# A nanobody on the strands of a bacterial UPF0033 protein

One leucine stood out on our target, a bacterial UPF0033 domain-containing protein. It lay on a strand where the nanobody's framework and all three of its binding loops, the CDRs, converged. The structures and binding changes I describe were predicted by computer, and none was observed in an experiment.

Target sequence: MDRPAAPKTHEIDITGEVCPMTFVRTKLLIERAHSGDLVAVRLKGTEPLKNVPRSARALGHHVLSLERESGEGEFGVHRLVIQKA

Starting nanobody: QVQLVETGGGLVQPGGSLRLSCTASGFEFSSYYMNWVRQAPGKGLEWLSRIDSDGSDTKYADSVKGRFTISRDNAKNTLYLQMNSLQPDDTAVYFCARFVVTYGPGLTAETSWGQGTQVTVSS

The predicted pose of the binder on its target:
Amino acid sequence: MDRPAAPKTHEIDITGEVCPMTFVRTKLLIERAHSGDLVAVRLKGTEPLKNVPRSARALGHHVLSLERESGEGEFGVHRLVIQKA
Amino acid sequence: QVQLVETGGGLVQPGGSLRLSCTASGFEFSSYYMNWVRQAPGKGLEWLSRIDSDGSDTKYADSVKGRFTISRDNAKNTLYLQMNSLQPDDTAVYFCARFVVTYGPGLTAETSWGQGTQVTVSS
């Protein structure tokens, strides 16, 4: 049995944003995606790292990965993958 | 080359249990979040569960919370899904999956999964 095709991916870099625009921009991108699509988010900072993944889950979407970029501190740049539910 | 191989599926009666395994190779397994997803006949992929790289943080879809348990053994490069209280709606092909962001001309998400293992729940 063939495995399914890779999901379509949408991308956004919000490392230059501040709350609340960090999640607002991410949410708008998720809304344009179709169910099952992936949204890749590049983000940093104590508040966005807590708020963006939590808010995506609160809307029913799935956080598949949240990984710190090499060489970054604890609240430095991370890469987040969300699947639109 | 990234390889993920799922095993442990089969036919089980409602209320039964199965334990799925996923053996990983071709990447440093202990450095990545891992996920289980499934595809029921005629349906899209459904996310089930996620586990962080050292196994300390887990999350579950509402449809499986309390019945399924994700775990990993980084020394054996193996991901597990313990499935209890199985019901006919759980019938699907189950895949272990890695979703990572890669950096090329821009940001993108790479997906890797195995061939899947069939779980059939039927009386």

Numbering runs sequentially along each chain, with no antibody scheme. That leucine was target Leu64, surrounded by binder Asn35, Trp47, Arg50 and Phe99. Every mutation was made in the binder, and each variant was compared with the template, meaning the best design up to that point.

## CDR3 across the strands and the N-terminal loop

What happened to predicted binding with Leu107Arg was that it went down. In CDR3, Leu107 had rested against target Glu11, Ala40 and Arg42. An arginine might pair with the glutamate, but it would also bring a positive charge toward Arg42. Repulsion was only a possible explanation, since the variant could not be placed reliably. The starting design remained the template.

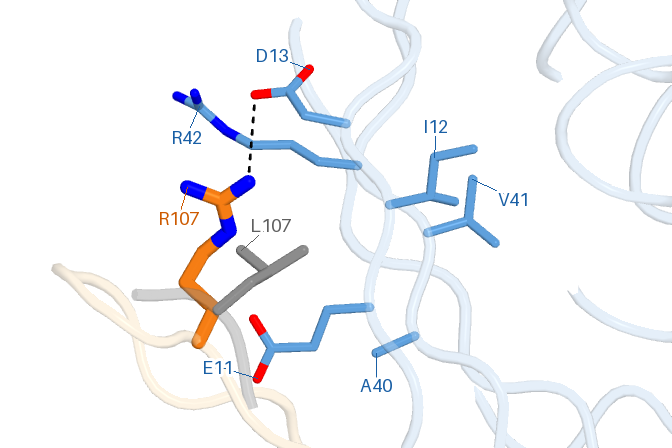
Leu107Arg near target Glu11, Ala40 and Arg42, with the old side chain gray, the new one orange and target residues blue. These views use one predicted model apiece and draw its polar contacts as dashes; the discussion ignores those that don't recur across predictions.

Taken as a pair, Tyr103Leu and Leu107Val were predicted to bind less tightly than the template, and were dropped. Tyr103, also in CDR3, had lain against target Arg79. Both replacements were smaller and may have fallen short of their partners, but I had no dependable structure and could not divide the blame.

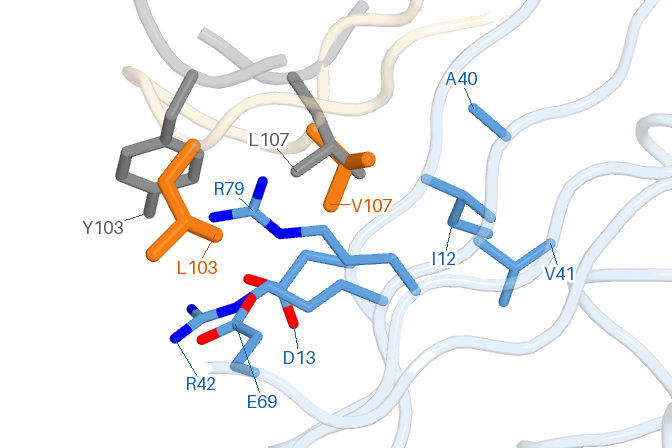
Tyr103Leu and Leu107Val with target Ala40, Arg42 and Arg79.

Within the binder, the Thr111Ala change increased predicted affinity for the target. This CDR3 position touched Pro7, in the target's N-terminal loop, both before and after, so the contact alone did not explain the gain. Perhaps a small methyl group suited the nonpolar proline ring better than a branched side chain carrying a hydroxyl.

This variant became the template. Some neighboring contacts differed in its model: binder Tyr103 now met target Arg42, and binder Leu107 met target Glu11, Ile12 and Arg42.

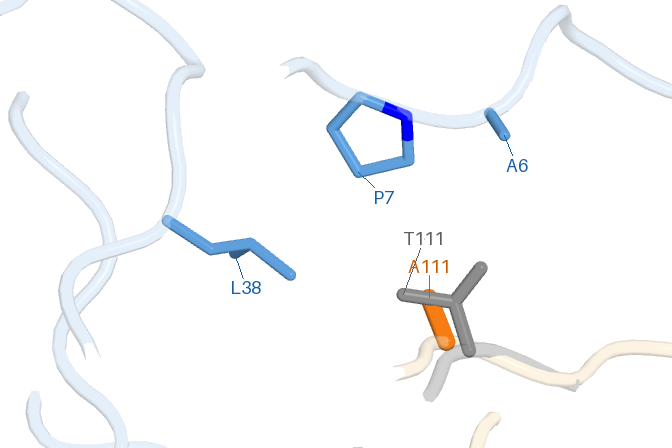
Thr111Ala with target Ala6, Pro7 and Leu38.

## The strand around target Leu64

When Tyr33His and Phe99Tyr were modeled together, the complex was greatly destabilized, with no convincing arrangement left. In CDR1, Tyr33 had covered target Ser65, Leu66 and Glu67. Its hydroxyl hydrogen-bonded to the Leu66 backbone, and its own backbone bonded to Glu67. In CDR3, Phe99 had sat on target Leu38, Leu64 and Val81. The shorter histidine might have missed the Leu66 bond, although this pair isolated neither mutation. The template stayed.

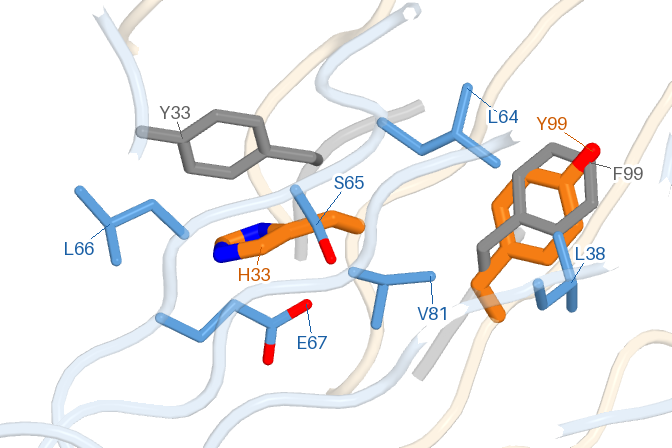
Tyr33His and Phe99Tyr with target Leu38, Val81 and Leu64 through Glu67.

My guess from the prediction was that Tyr33His with Ala109Leu weakened binding severely. CDR3's Ala109 had fitted against target Thr9 and Leu38, where a leucine would need much more room. Crowding there, loss of the tyrosine's contacts, or both could explain why no reliable complex emerged. The pair was set aside.

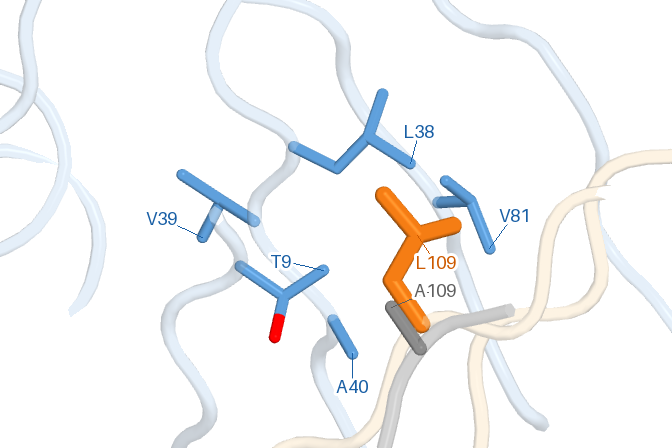
Ala109Leu near target Thr9, Leu38 and Ala40, with the variant laid onto the earlier design's pose.

With Tyr33Trp and Arg50Lys, predicted binding went far down. CDR2's Arg50 had contacted target Val63 and Leu64 and hydrogen-bonded to the Val63 backbone, despite the like charge of target Arg57 nearby. Lysine kept that charge with less reach, while tryptophan added bulk and lacked tyrosine's hydroxyl. Either might have broken a bond to the strand, but the new contacts were uncertain. Neither was kept.

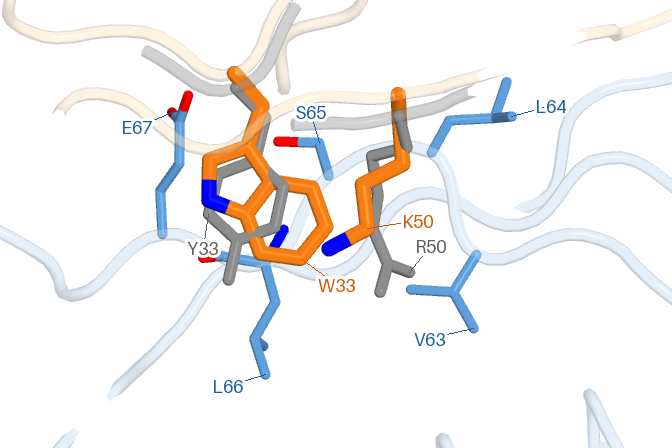
Tyr33Trp and Arg50Lys along target Val63 through Glu67.

## CDR3 around target Ala40

Taken alone, the Val101Ile variant was expected to bind far less tightly than the template. Val101 had nestled against target Ala40 and Arg79, with its backbone hydrogen-bonded to Arg79. Isoleucine added just one carbon, yet the model no longer settled on a binding position. I inferred a snug space, and valine stayed.

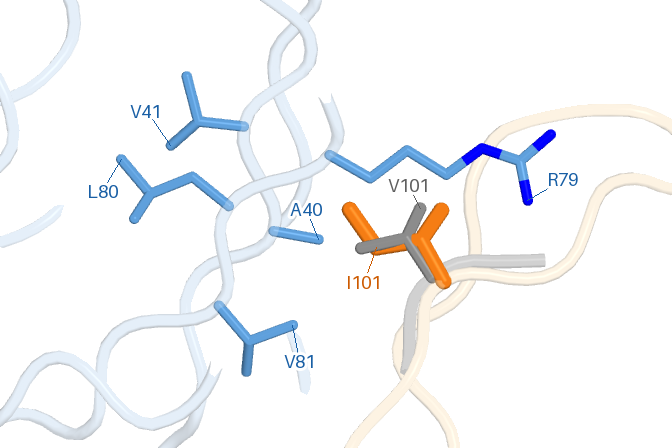
Val101Ile with target Ala40, Arg79 and Val81.

Within CDR3, the combination of Thr102Val and Leu107Val decreased computed affinity. Thr102 had only grazed target Arg79, and its replacement made no lasting contact. Val107 just brushed target Glu11, giving up leucine's packing against Glu11, Ile12 and Arg42. That loss of reach seemed a plausible cause, though position 102 could have contributed. The template was unchanged.

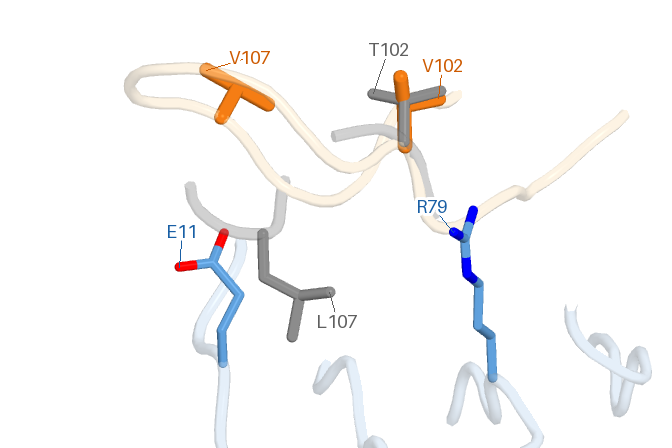
Thr102Val and Leu107Val near target Glu11 and Arg79, with the old binder laid onto the new pose.

When Ala109Tyr was modeled, the complex was strongly destabilized. An aromatic ring now had to fit where a methyl group had met target Thr9 and Leu38. I suspected crowding, as with the earlier leucine, but there was no trustworthy structure to confirm it. Alanine was retained.

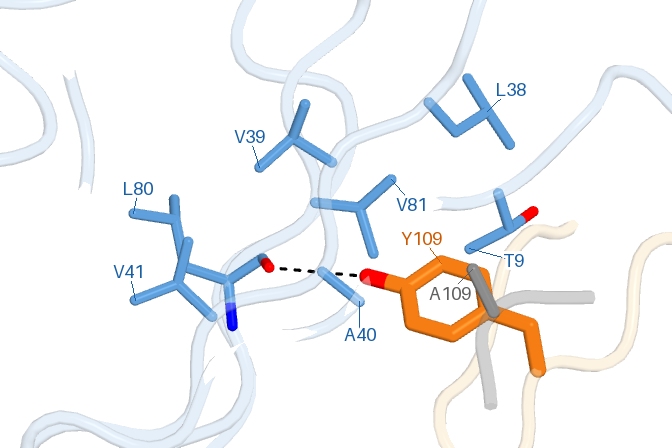
Ala109Tyr with target Thr9, Leu38, Ala40 and Val81.

## CDR1 beside target Leu66

My reading of the calculation was that Tyr33Arg greatly weakened binding. Target Glu67 might have looked like an inviting partner for a positive charge, but no credible complex formed. Tyrosine had offered a flat ring for packing and a hydroxyl held toward the target's Leu66 backbone, and a flexible arginine probably could not supply both. This mutation was tested alone, so the loss belonged to position 33, and tyrosine stayed.

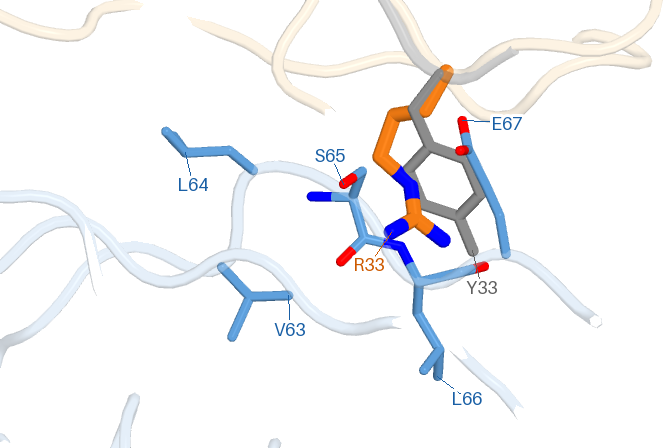
Tyr33Arg near target Ser65, Leu66 and Glu67, with the variant superimposed on the earlier design's pose.

## CDR3 and the surface surrounding target Leu38

What happened with Leu107His and Ala109Leu was that predicted binding fell sharply. A more polar ring replaced the leucine lying against target Glu11, Ile12 and Arg42, and extra bulk again arrived beside target Thr9 and Leu38. Either could have hurt, and the model gave no firm placement to tell me which. Both were discarded.

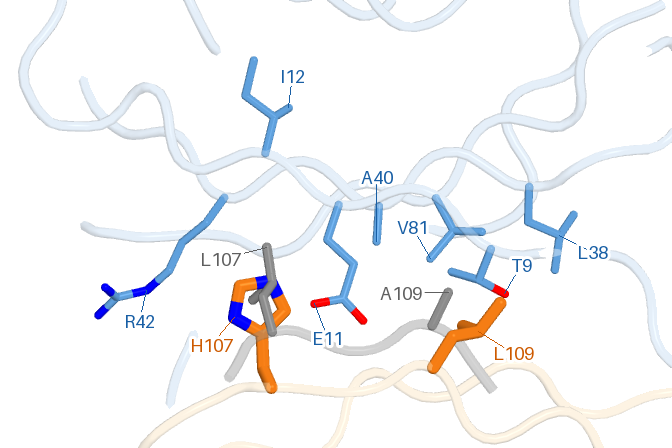
Leu107His and Ala109Leu with target Thr9, Glu11, Ile12, Leu38 and Arg42.

On its own, Phe99Leu was predicted to leave the nanobody much less tightly bound than the template. Phe99 had spanned target Leu38, Leu64 and Val81 while its backbone hydrogen-bonded to target Ser65. Leucine was also hydrophobic, but perhaps lacked the breadth to cover that patch. Its contacts could not be established, and it was not carried forward.

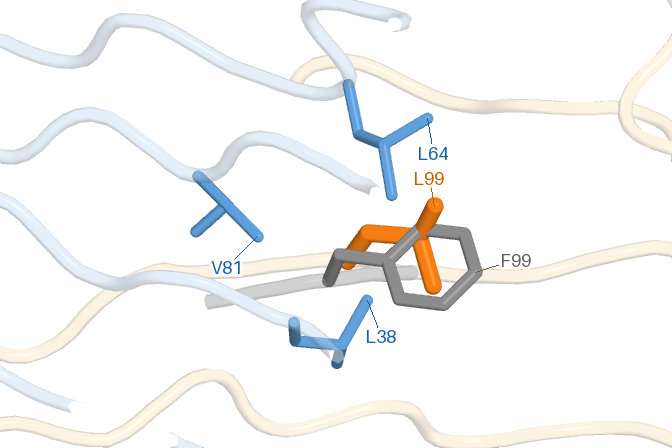
Phe99Leu near target Leu38, Leu64 and Val81, with the variant laid onto the earlier design's pose.

Within the binder, Tyr103Leu together with Ala111Asp greatly decreased predicted affinity. The first removed the ring lying against target Arg42, and the second put a negative charge where alanine had touched target Pro7. Aromatic rings pair well with arginine, and a carboxylate is costly to shield from water, so both were suspects. The bound geometry was unresolved, and the template stood.

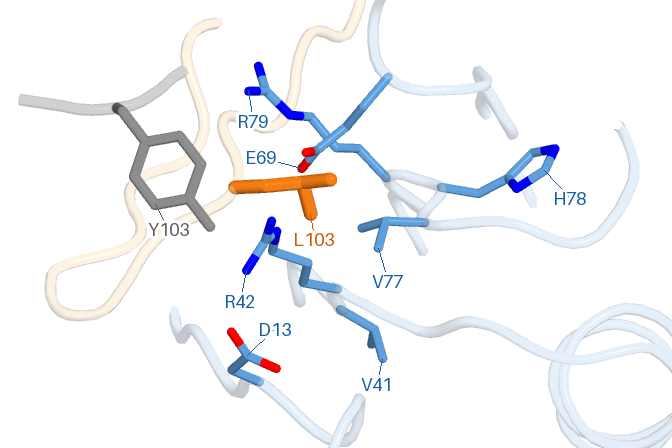
Tyr103Leu near target Arg42 and Arg79, with the variant superimposed on the earlier design's pose.

When Ala109Met was modeled, the complex was heavily destabilized and had no well-defined arrangement. Methionine can bend around obstacles, yet apparently even it could not replace alanine against target Thr9 and Leu38. This supported a size limit at that position, and the mutation was dropped.

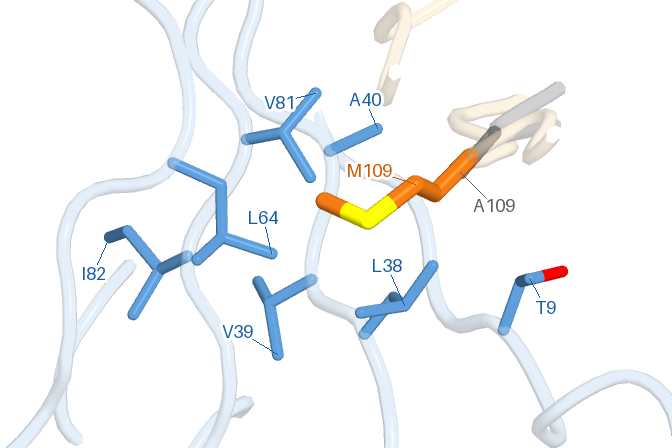
Ala109Met near target Thr9, Leu38 and Val81, with the variant laid onto the earlier design's pose.

My guess, following the model, was that Val101Ile with Ala109Gly weakened binding by a wide margin. Glycine removed the methyl group facing target Thr9 and Leu38, while isoleucine enlarged the side chain beside target Ala40 and Arg79. No reliable fit resulted, and neither was kept. Since Val101Ile had been very damaging alone, I could say only that glycine did not rescue it.

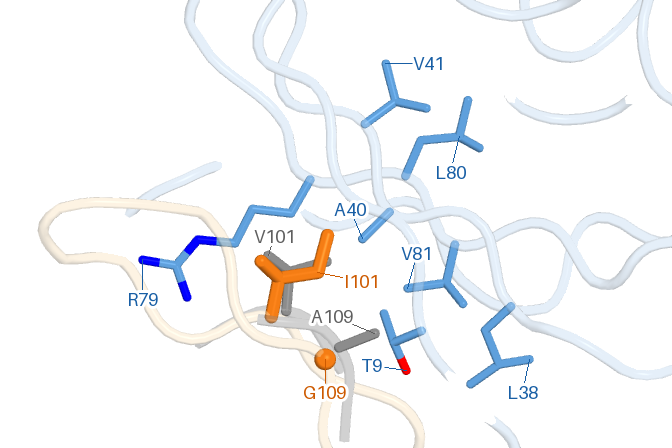
Val101Ile and Ala109Gly with target Thr9, Leu38, Ala40 and Arg79.

What happened with Phe99Tyr and Glu110Leu was that predicted binding rose sharply. Tyr99 preserved the packing against target Leu38, Leu64 and Val81, along with the backbone hydrogen bond to target Ser65. Position 110 in CDR3 had no persistent target contact as either residue. Elsewhere, Lys59 in CDR2 gained a contact with target Arg57.

These contacts did not readily explain so large a gain. Removing the glutamate's charge might have helped CDR3 adopt its bound shape, or the added hydroxyl might have mattered, but neither mutation was tested alone. The result did suggest that Tyr33His had driven the loss in the earlier pairing with Phe99Tyr. Both new mutations were carried forward.

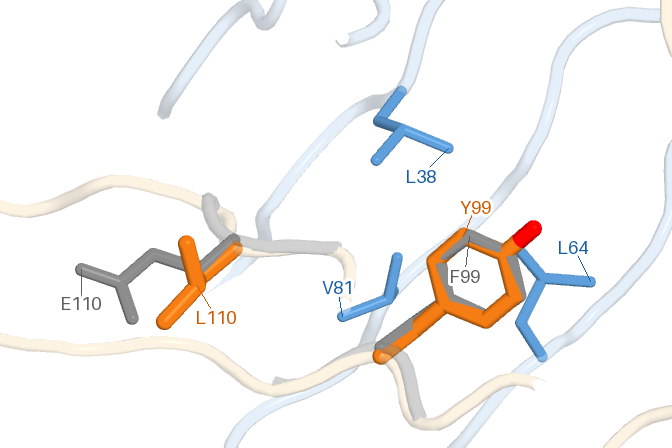
Phe99Tyr and Glu110Leu with target Leu38, Leu64 and Val81.

## The whole interface

The best design carried Phe99Tyr, Glu110Leu and Thr111Ala. It was predicted to bind far better than the start, with moderate confidence in the modeled interface.

Final nanobody: QVQLVETGGGLVQPGGSLRLSCTASGFEFSSYYMNWVRQAPGKGLEWLSRIDSDGSDTKYADSVKGRFTISRDNAKNTLYLQMNSLQPDDTAVYFCARYVVTYGPGLTALASWGQGTQVTVSS

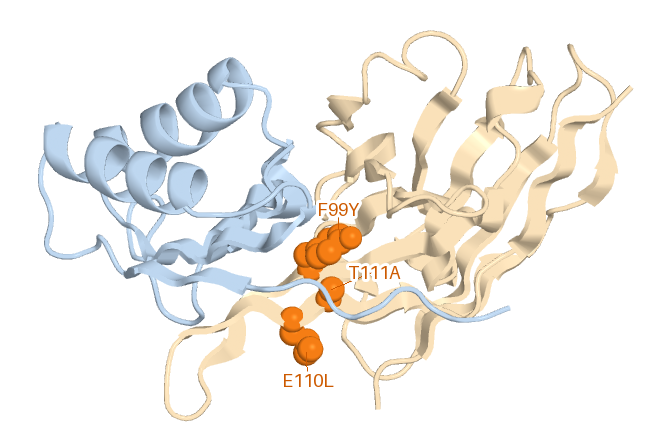
The whole final complex, with the target pale blue, the binder pale orange and the side chains that differ from the start as orange spheres.

So what did this target want? Along its Leu64 strand, the predictions favored binder Tyr33, with Asn35 and Arg50 also hydrogen-bonding to the target backbone. They favored an aromatic ring at binder position 99 over the hydrophobic patch, best of all as tyrosine accompanied by Leu110. Framework Trp47 rested on the strand and Trp113 on the N-terminal loop, though neither was varied.

Across the rest of CDR3, the predictions favored a close match in size: valine at 101, leucine at 107, and alanine at 109 and 111. Tyrosine seemed preferable at 103, although it was changed only in pairs. They argued against extra bulk at 101 or 109, against losing the ring at 99, and against placing arginine at 33 or 107 simply because a target glutamate lay nearby.